The starting design was a nanobody that lay across the strands of its target, a DUF4426 domain-containing protein from Gammaproteobacteria. Everything said here about structure and binding comes from computed predictions, not measurements.

Target sequence: MALPAFAGGSINSGNYVLHYSAVNSLQIPQAVADSNGIDRAGDTAIVMITLQKPTSDAPLNAVPADVTGSARSLMGERKTLSFKRVENAGSVYALAPVAIEDEQTLTFDLNVRAADGRATIPVQFNQTFYTR

Starting nanobody, numbered sequentially rather than by an antibody scheme: EVQLVESGGGLVQPGGSLRLSCTASGMISNIIAMGWYRQAPGNQRELAATILNNGNAVYADSVKGRFTISRDKNTVYLQMNSLKPEDTAVYYCHLHLKVGIFSFENYWGQGTQVTVSS

The two are predicted to dock like this:
Amino acid sequence: MALPAFAGGSINSGNYVLHYSAVNSLQIPQAVADSNGIDRAGDTAIVMITLQKPTSDAPLNAVPADVTGSARSLMGERKTLSFKRVENAGSVYALAPVAIEDEQTLTFDLNVRAADGRATIPVQFNQTFYTR
Amino acid sequence: EVQLVESGGGLVQPGGSLRLSCTASGMISNIIAMGWYRQAPGNQRELAATILNNGNAVYADSVKGRFTISRDKNTVYLQMNSLKPEDTAVYYCHLHLKVGIFSFENYWGQGTQVTVSS
């Protein structure tokens, strides 16, 4: 059974649609993790950014993006995120691992820069994680 | 299974108007965009108009000011005014869904013919 909730959302900025997600890596099915170069571990969450744009000749296509930012705890501790670009079957994502503790809430502060140079999109969201 | 049902095409004279509609049915969740792409004989399919889930509309330059896209739940409409012979094409309804954390799906209607001819 597929996971029932997406831990994230979508933001529209001009003609771009940005999808963000943050989930415990163990909640990602193994086949999906393997296809995306994800090491599943109970103390690790994956932050994912997908950027899309309609074009004149195709529906919403993935646009490569450079993502920078951090995760901060409720107590103010801040962890800088290291995003890598992943290409799979014609799709492009930006993924970053982040260490998590059980019942920890993290706030993500990200800047997403489209590789075509035409947009920089600020993203802020929070997520509570569980390691068990 | 997702189904798209289009209507509203036809033959009109230059300067005329048509209104296309398309209703999505089936297991519809997390709509990202609905819109219309068109394909004239001998050409590749191209965007005419699409509307994003926040209500923002994106138009091809060739139709700006003449076409208006709107959406009511699972139904998308394209009001086409001041039609020109170069608007003649098969118009395909398009639906873009997010179906998983890493997964998106595109669905296409069967197409409806729009012909602008005197």

The nanobody's CDR3 set F102 among target residues I28, V32, M48 and Y93, with F104 on the neighboring strands. CDR2 met the target around N12, while framework residues Y37, L47 and W108 held the target loop running from S56 to P59. This design was the first incumbent, the best so far, against which mutations were judged.

Trial 1 made F104N, replacing a ring that rested on the target's H19, T50 and Q52. The mutation was predicted to weaken binding, and no reliable bound arrangement emerged. A small polar amide probably could not cover the surface that the ring had.

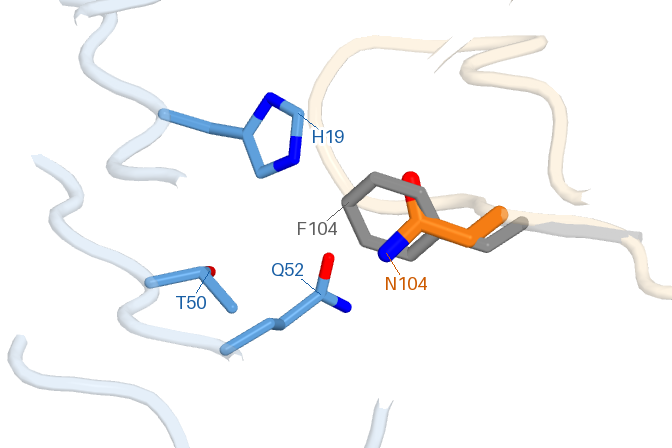
F104N beside target H19, T50 and Q52, with the old side chain gray, the new one orange and target residues blue. The close-ups each come from a single predicted structure, whose polar contacts are dashed; the text follows the consensus of the predictions, so the two can differ.

Trial 2 combined N30I, H94F, H96K and F104D. N30 had grazed target F6, the histidines had touched target P59 and L60 respectively, and F104 had covered the patch around target H19. The variant came out far behind in the prediction, without a settled placement. Putting two charges into packed positions may have been costly, though no single mutation can be blamed.

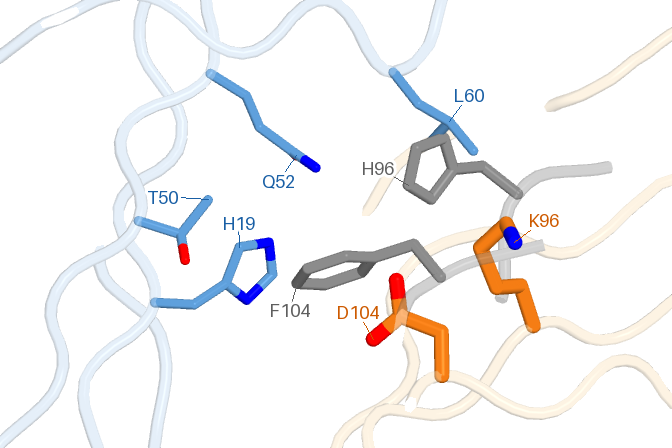
F104D and H96K with target H19, T50, Q52 and L60.

Trial 3 brought together I32L, N56Y, H96K and I101D. On the target, I32 had contacted V17, H19 and L60, N56 had brushed G14, H96 had met L60, and I101 had leaned on F6 and V23. This was a much poorer predicted binder, and its position was uncertain. Charges again faced nonpolar surface, a plausible but unisolated cause.

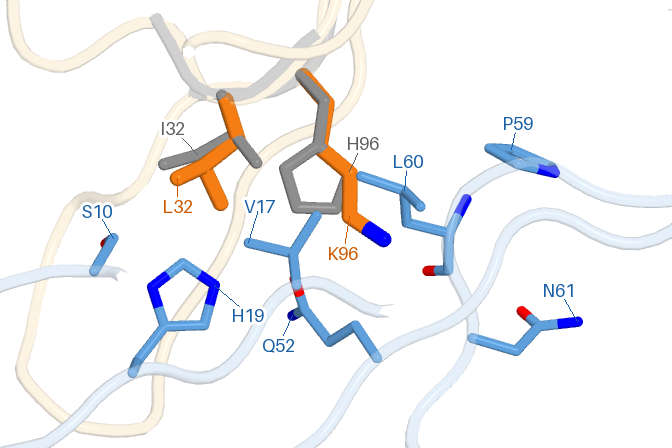
I32L and H96K, overlaid on the earlier design's pose, near target V17, H19, Q52 and L60.

Trial 4 introduced I32V, L52N, G100A and F102M. I32 and L52 had shared target V17, with L52 also reaching target N12. G100 had skimmed target F6, and F102 had filled the hydrophobic patch around target M48. The set was predicted to be deleterious. With no dependable model of the complex, the four effects could not be separated.

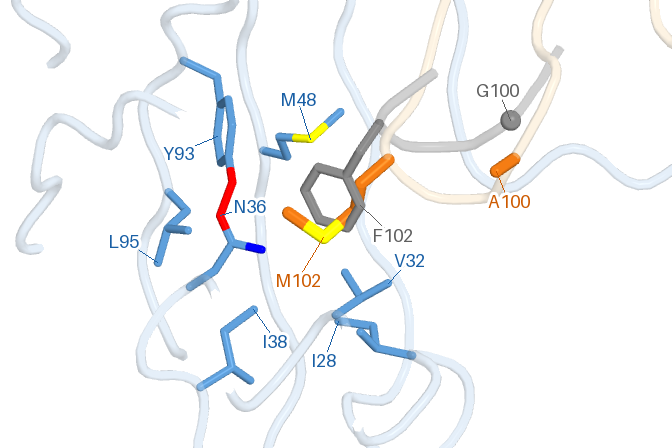
F102M and G100A with target I28, V32, M48 and Y93.

In trial 5, K98Y replaced a lysine that only lightly touched the target's G9 and H19. It was predicted to destabilize the complex, and the nanobody found no clear resting place. Perhaps a rigid ring fitted poorly where a slender, flexible chain had lain.

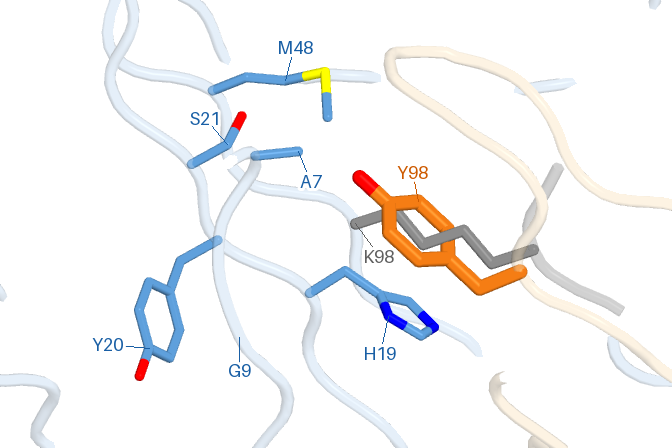
K98Y near target G9, H19, Y20 and S21.

Trial 6 tested N56V, at a CDR2 position in glancing contact with target G14. The change was predicted to be neutral and was not kept. Valine made the same faint contact, suggesting that this side chain contributed little in this design.

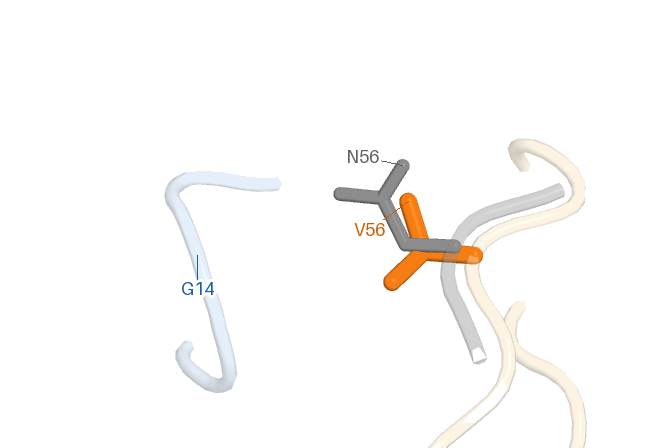
N56V beside target G14.

Trial 7 made I32V alone, shortening the CDR1 side chain that sat against target V17, H19 and L60. The variant came out ahead in the prediction and became the incumbent. Valine kept all of those partners, so the contacts do not explain the gain. A favorable mutation had been hidden inside the unfavorable set of trial 4.

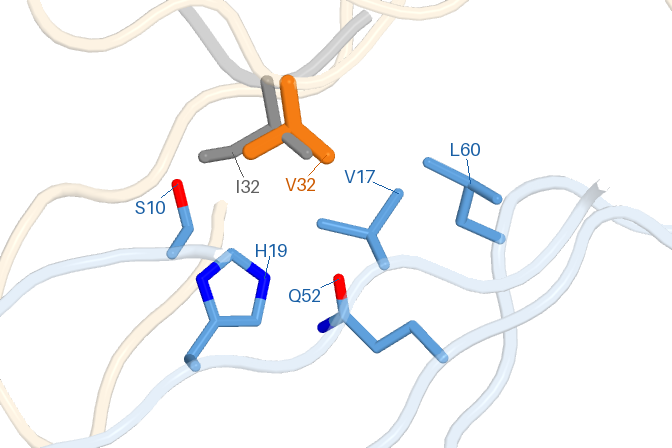
I32V with target V17, H19 and L60.

Trial 8 applied K98V to the new incumbent, in which the lysine lay against target H19. Binding was predicted to weaken. Valine scarcely reached H19, and two other contacts disappeared: binder V32 with target L60, and binder F104 with target Q52. Together with K98Y, this suggests that the position suits a long, flexible side chain.

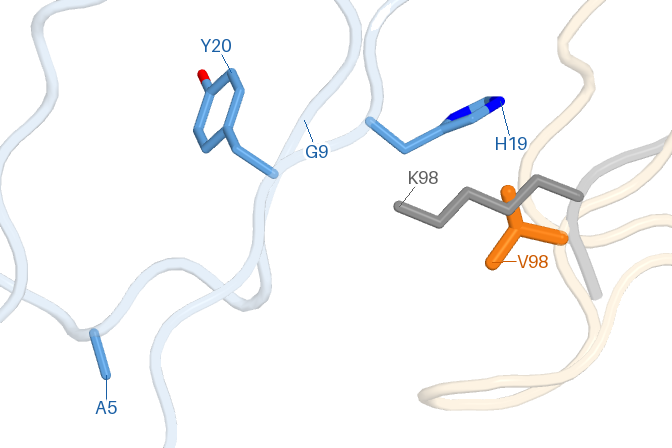
K98V near target A5, G9, H19 and Y20.

Trial 9 combined L52K, V58I, H94R and G100L. Among target residues, L52 had touched N15 and V17, V58 had touched N15 and P54, and H94 had touched P59. G100 had no consistent partner. The combination was predicted to be strongly deleterious and gave no trustworthy binding geometry. Long, charged side chains may have suited the target's valine and proline surfaces poorly, but the other mutations could also have contributed.

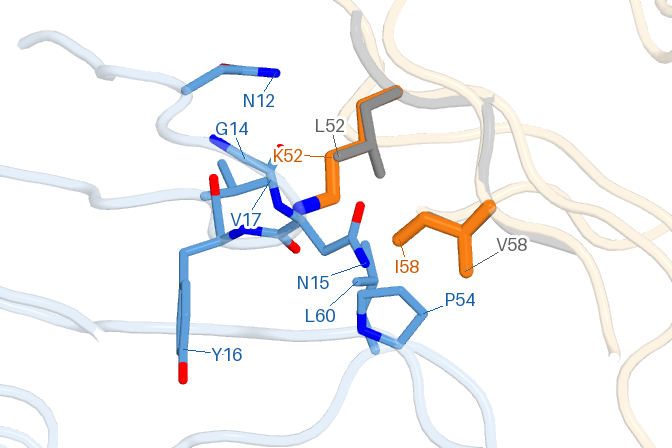
L52K and V58I, overlaid on the earlier design's pose, with target N15, V17 and P54.

Trial 10 changed CDR3 with G100A, I101V, F104L and N106F. G100 had been free of lasting contact, while I101 had met target V23, F104 the patch around target H19, and N106 target P59. The result was a far poorer predicted binder that could not be placed with confidence. All four replacements were nonpolar, so hydrophobicity alone seemed no substitute for shape.

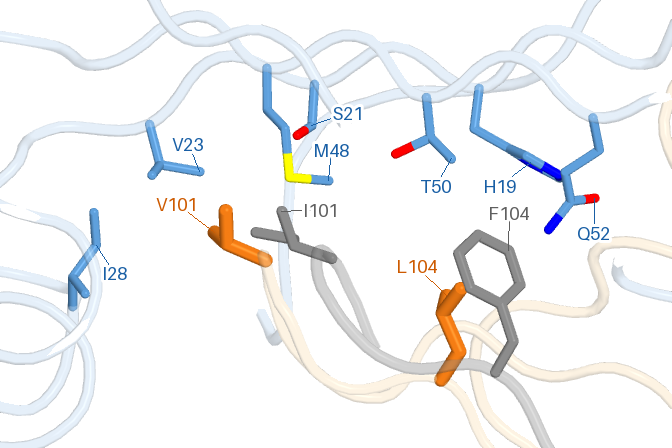
I101V and F104L with target H19, V23, T50 and Q52.

In trial 11, F102S removed the ring nestled among the target's I28, V32, M48, Y93 and L95. The mutation was predicted to destabilize the complex. Serine made only marginal contact with target M48 and T50, probably leaving much of the hydrophobic patch uncovered.

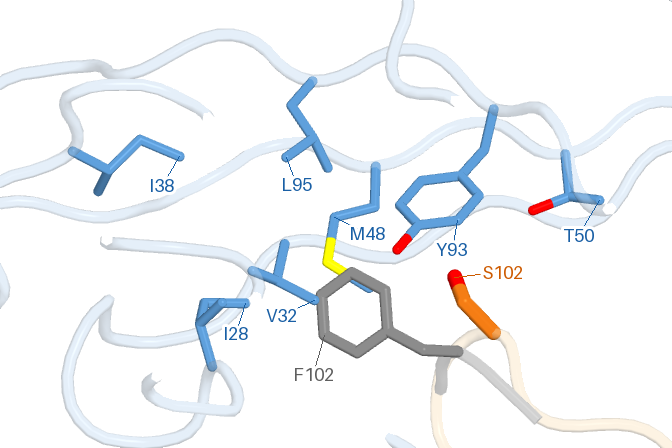
F102S amid target I28, V32, M48, Y93 and L95.

Trial 12 made H96F, replacing a histidine that hydrogen-bonded to target Q52 and rested on target L60. It came out behind in the prediction. Phenylalanine pressed against both residues but could not form the hydrogen bond. Elsewhere, binder I101 gained contact with target F6, while binder F102 lost target I28. The missing bond or an adjustment of CDR3 could account for the result.

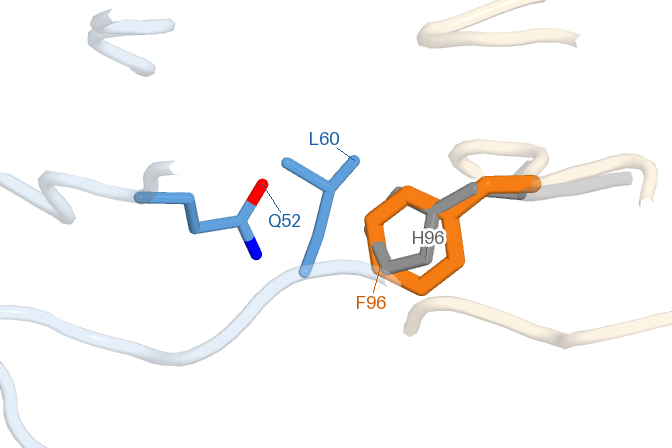
H96F beside target Q52 and L60.

Trial 13 made N54L, replacing a CDR2 asparagine that touched and hydrogen-bonded to target N12. This was predicted to strengthen binding greatly, and it joined I32V in the incumbent. Leucine lay against target I11 and N12, and its backbone hydrogen-bonded to N12. Binder G55 added another backbone bond to that residue, and binder N56 settled against it. The new hydrophobic contact may have seated the loop where its backbone could engage the target strand, outweighing the lost side-chain bond.

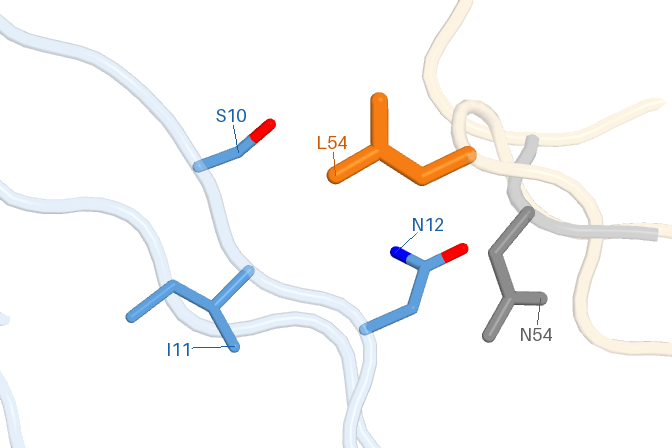
N54L with target S10, I11 and N12.

Trial 14 combined A57T, I101W, F102M and E105A. A57 and E105 had lacked stable contacts, and I101 by now only grazed target F6 and M48. F102 had touched target V32, M48 and Y93, with a backbone hydrogen bond to Y93. The set was predicted to be beneficial, and all four mutations were carried forward.

The new tryptophan spread across target V23, I28, V32, I38, I46 and M48 and hydrogen-bonded to target S21. Methionine kept the backbone bond and contacted target N36, M48 and Y93. Binder T57 just reached target N15, and A105 still had no steady partner. Tryptophan offers a broad nonpolar face with a hydrogen-bond donor, which makes it an appealing explanation, but it was never tested alone.

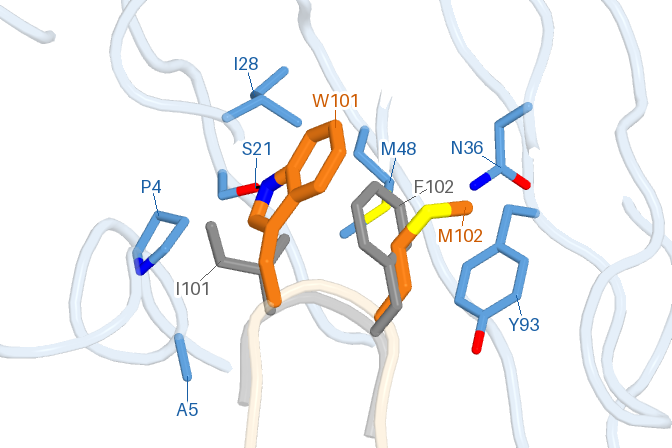
I101W and F102M with target S21, I28, N36, M48 and Y93.

Trial 15 tried L52I, at a leucine lying against target N12, N15 and V17. The variant fell far behind the incumbent in the prediction. Isoleucine touched target V17 and P54, and binder residues L54, G55 and N56 all lost their backbone hydrogen bonds to target N12. Moving the side-chain branch closer to the backbone probably disturbed the seating of CDR2.

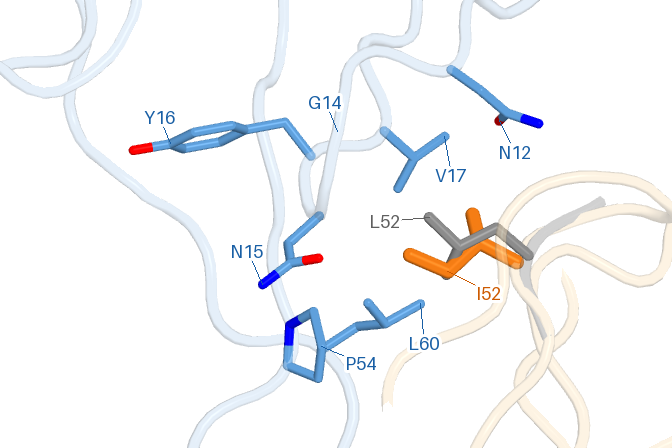
L52I near target N12, N15, V17 and P54.

The best design overall was the one from trial 14, carrying I32V, N54L, A57T, I101W, F102M and E105A. It was a far better predicted binder than the start, with a confidently modelled interface.

Final sequence: EVQLVESGGGLVQPGGSLRLSCTASGMISNIVAMGWYRQAPGNQRELAATILNLGNTVYADSVKGRFTISRDKNTVYLQMNSLKPEDTAVYYCHLHLKVGWMSFANYWGQGTQVTVSS

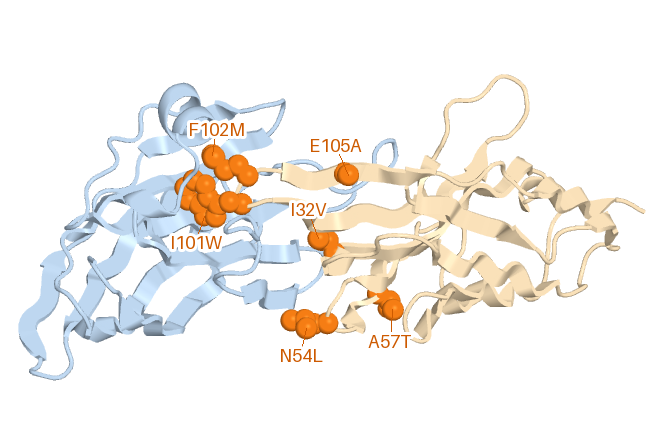
The final complex, with the target pale blue, the binder pale orange and side chains that differ from the start as orange spheres.

For this target, the predictions favor a CDR2 with leucines at 52 and 54, covering target V17 and I11 while the loop backbone bonds to target N12. In CDR3 they favor large hydrophobic residues at 101 and 102 over the patch around target M48, with tryptophan and methionine in the best design. They also favor phenylalanine at 104 and a flexible lysine at 98 against target H19, and histidine at 96 near target Q52 and L60. A compact valine suits binder position 32. Framework residues Y37, L47 and W108 held the target loop in both the starting and final designs, though they were never varied.

The predictions argue against small polar residues at binder positions 102 and 104, tyrosine or valine at 98, phenylalanine at 96, and even the seemingly mild isoleucine at 52. New charges at packed positions also look unfavorable, although that evidence came only from combined mutations.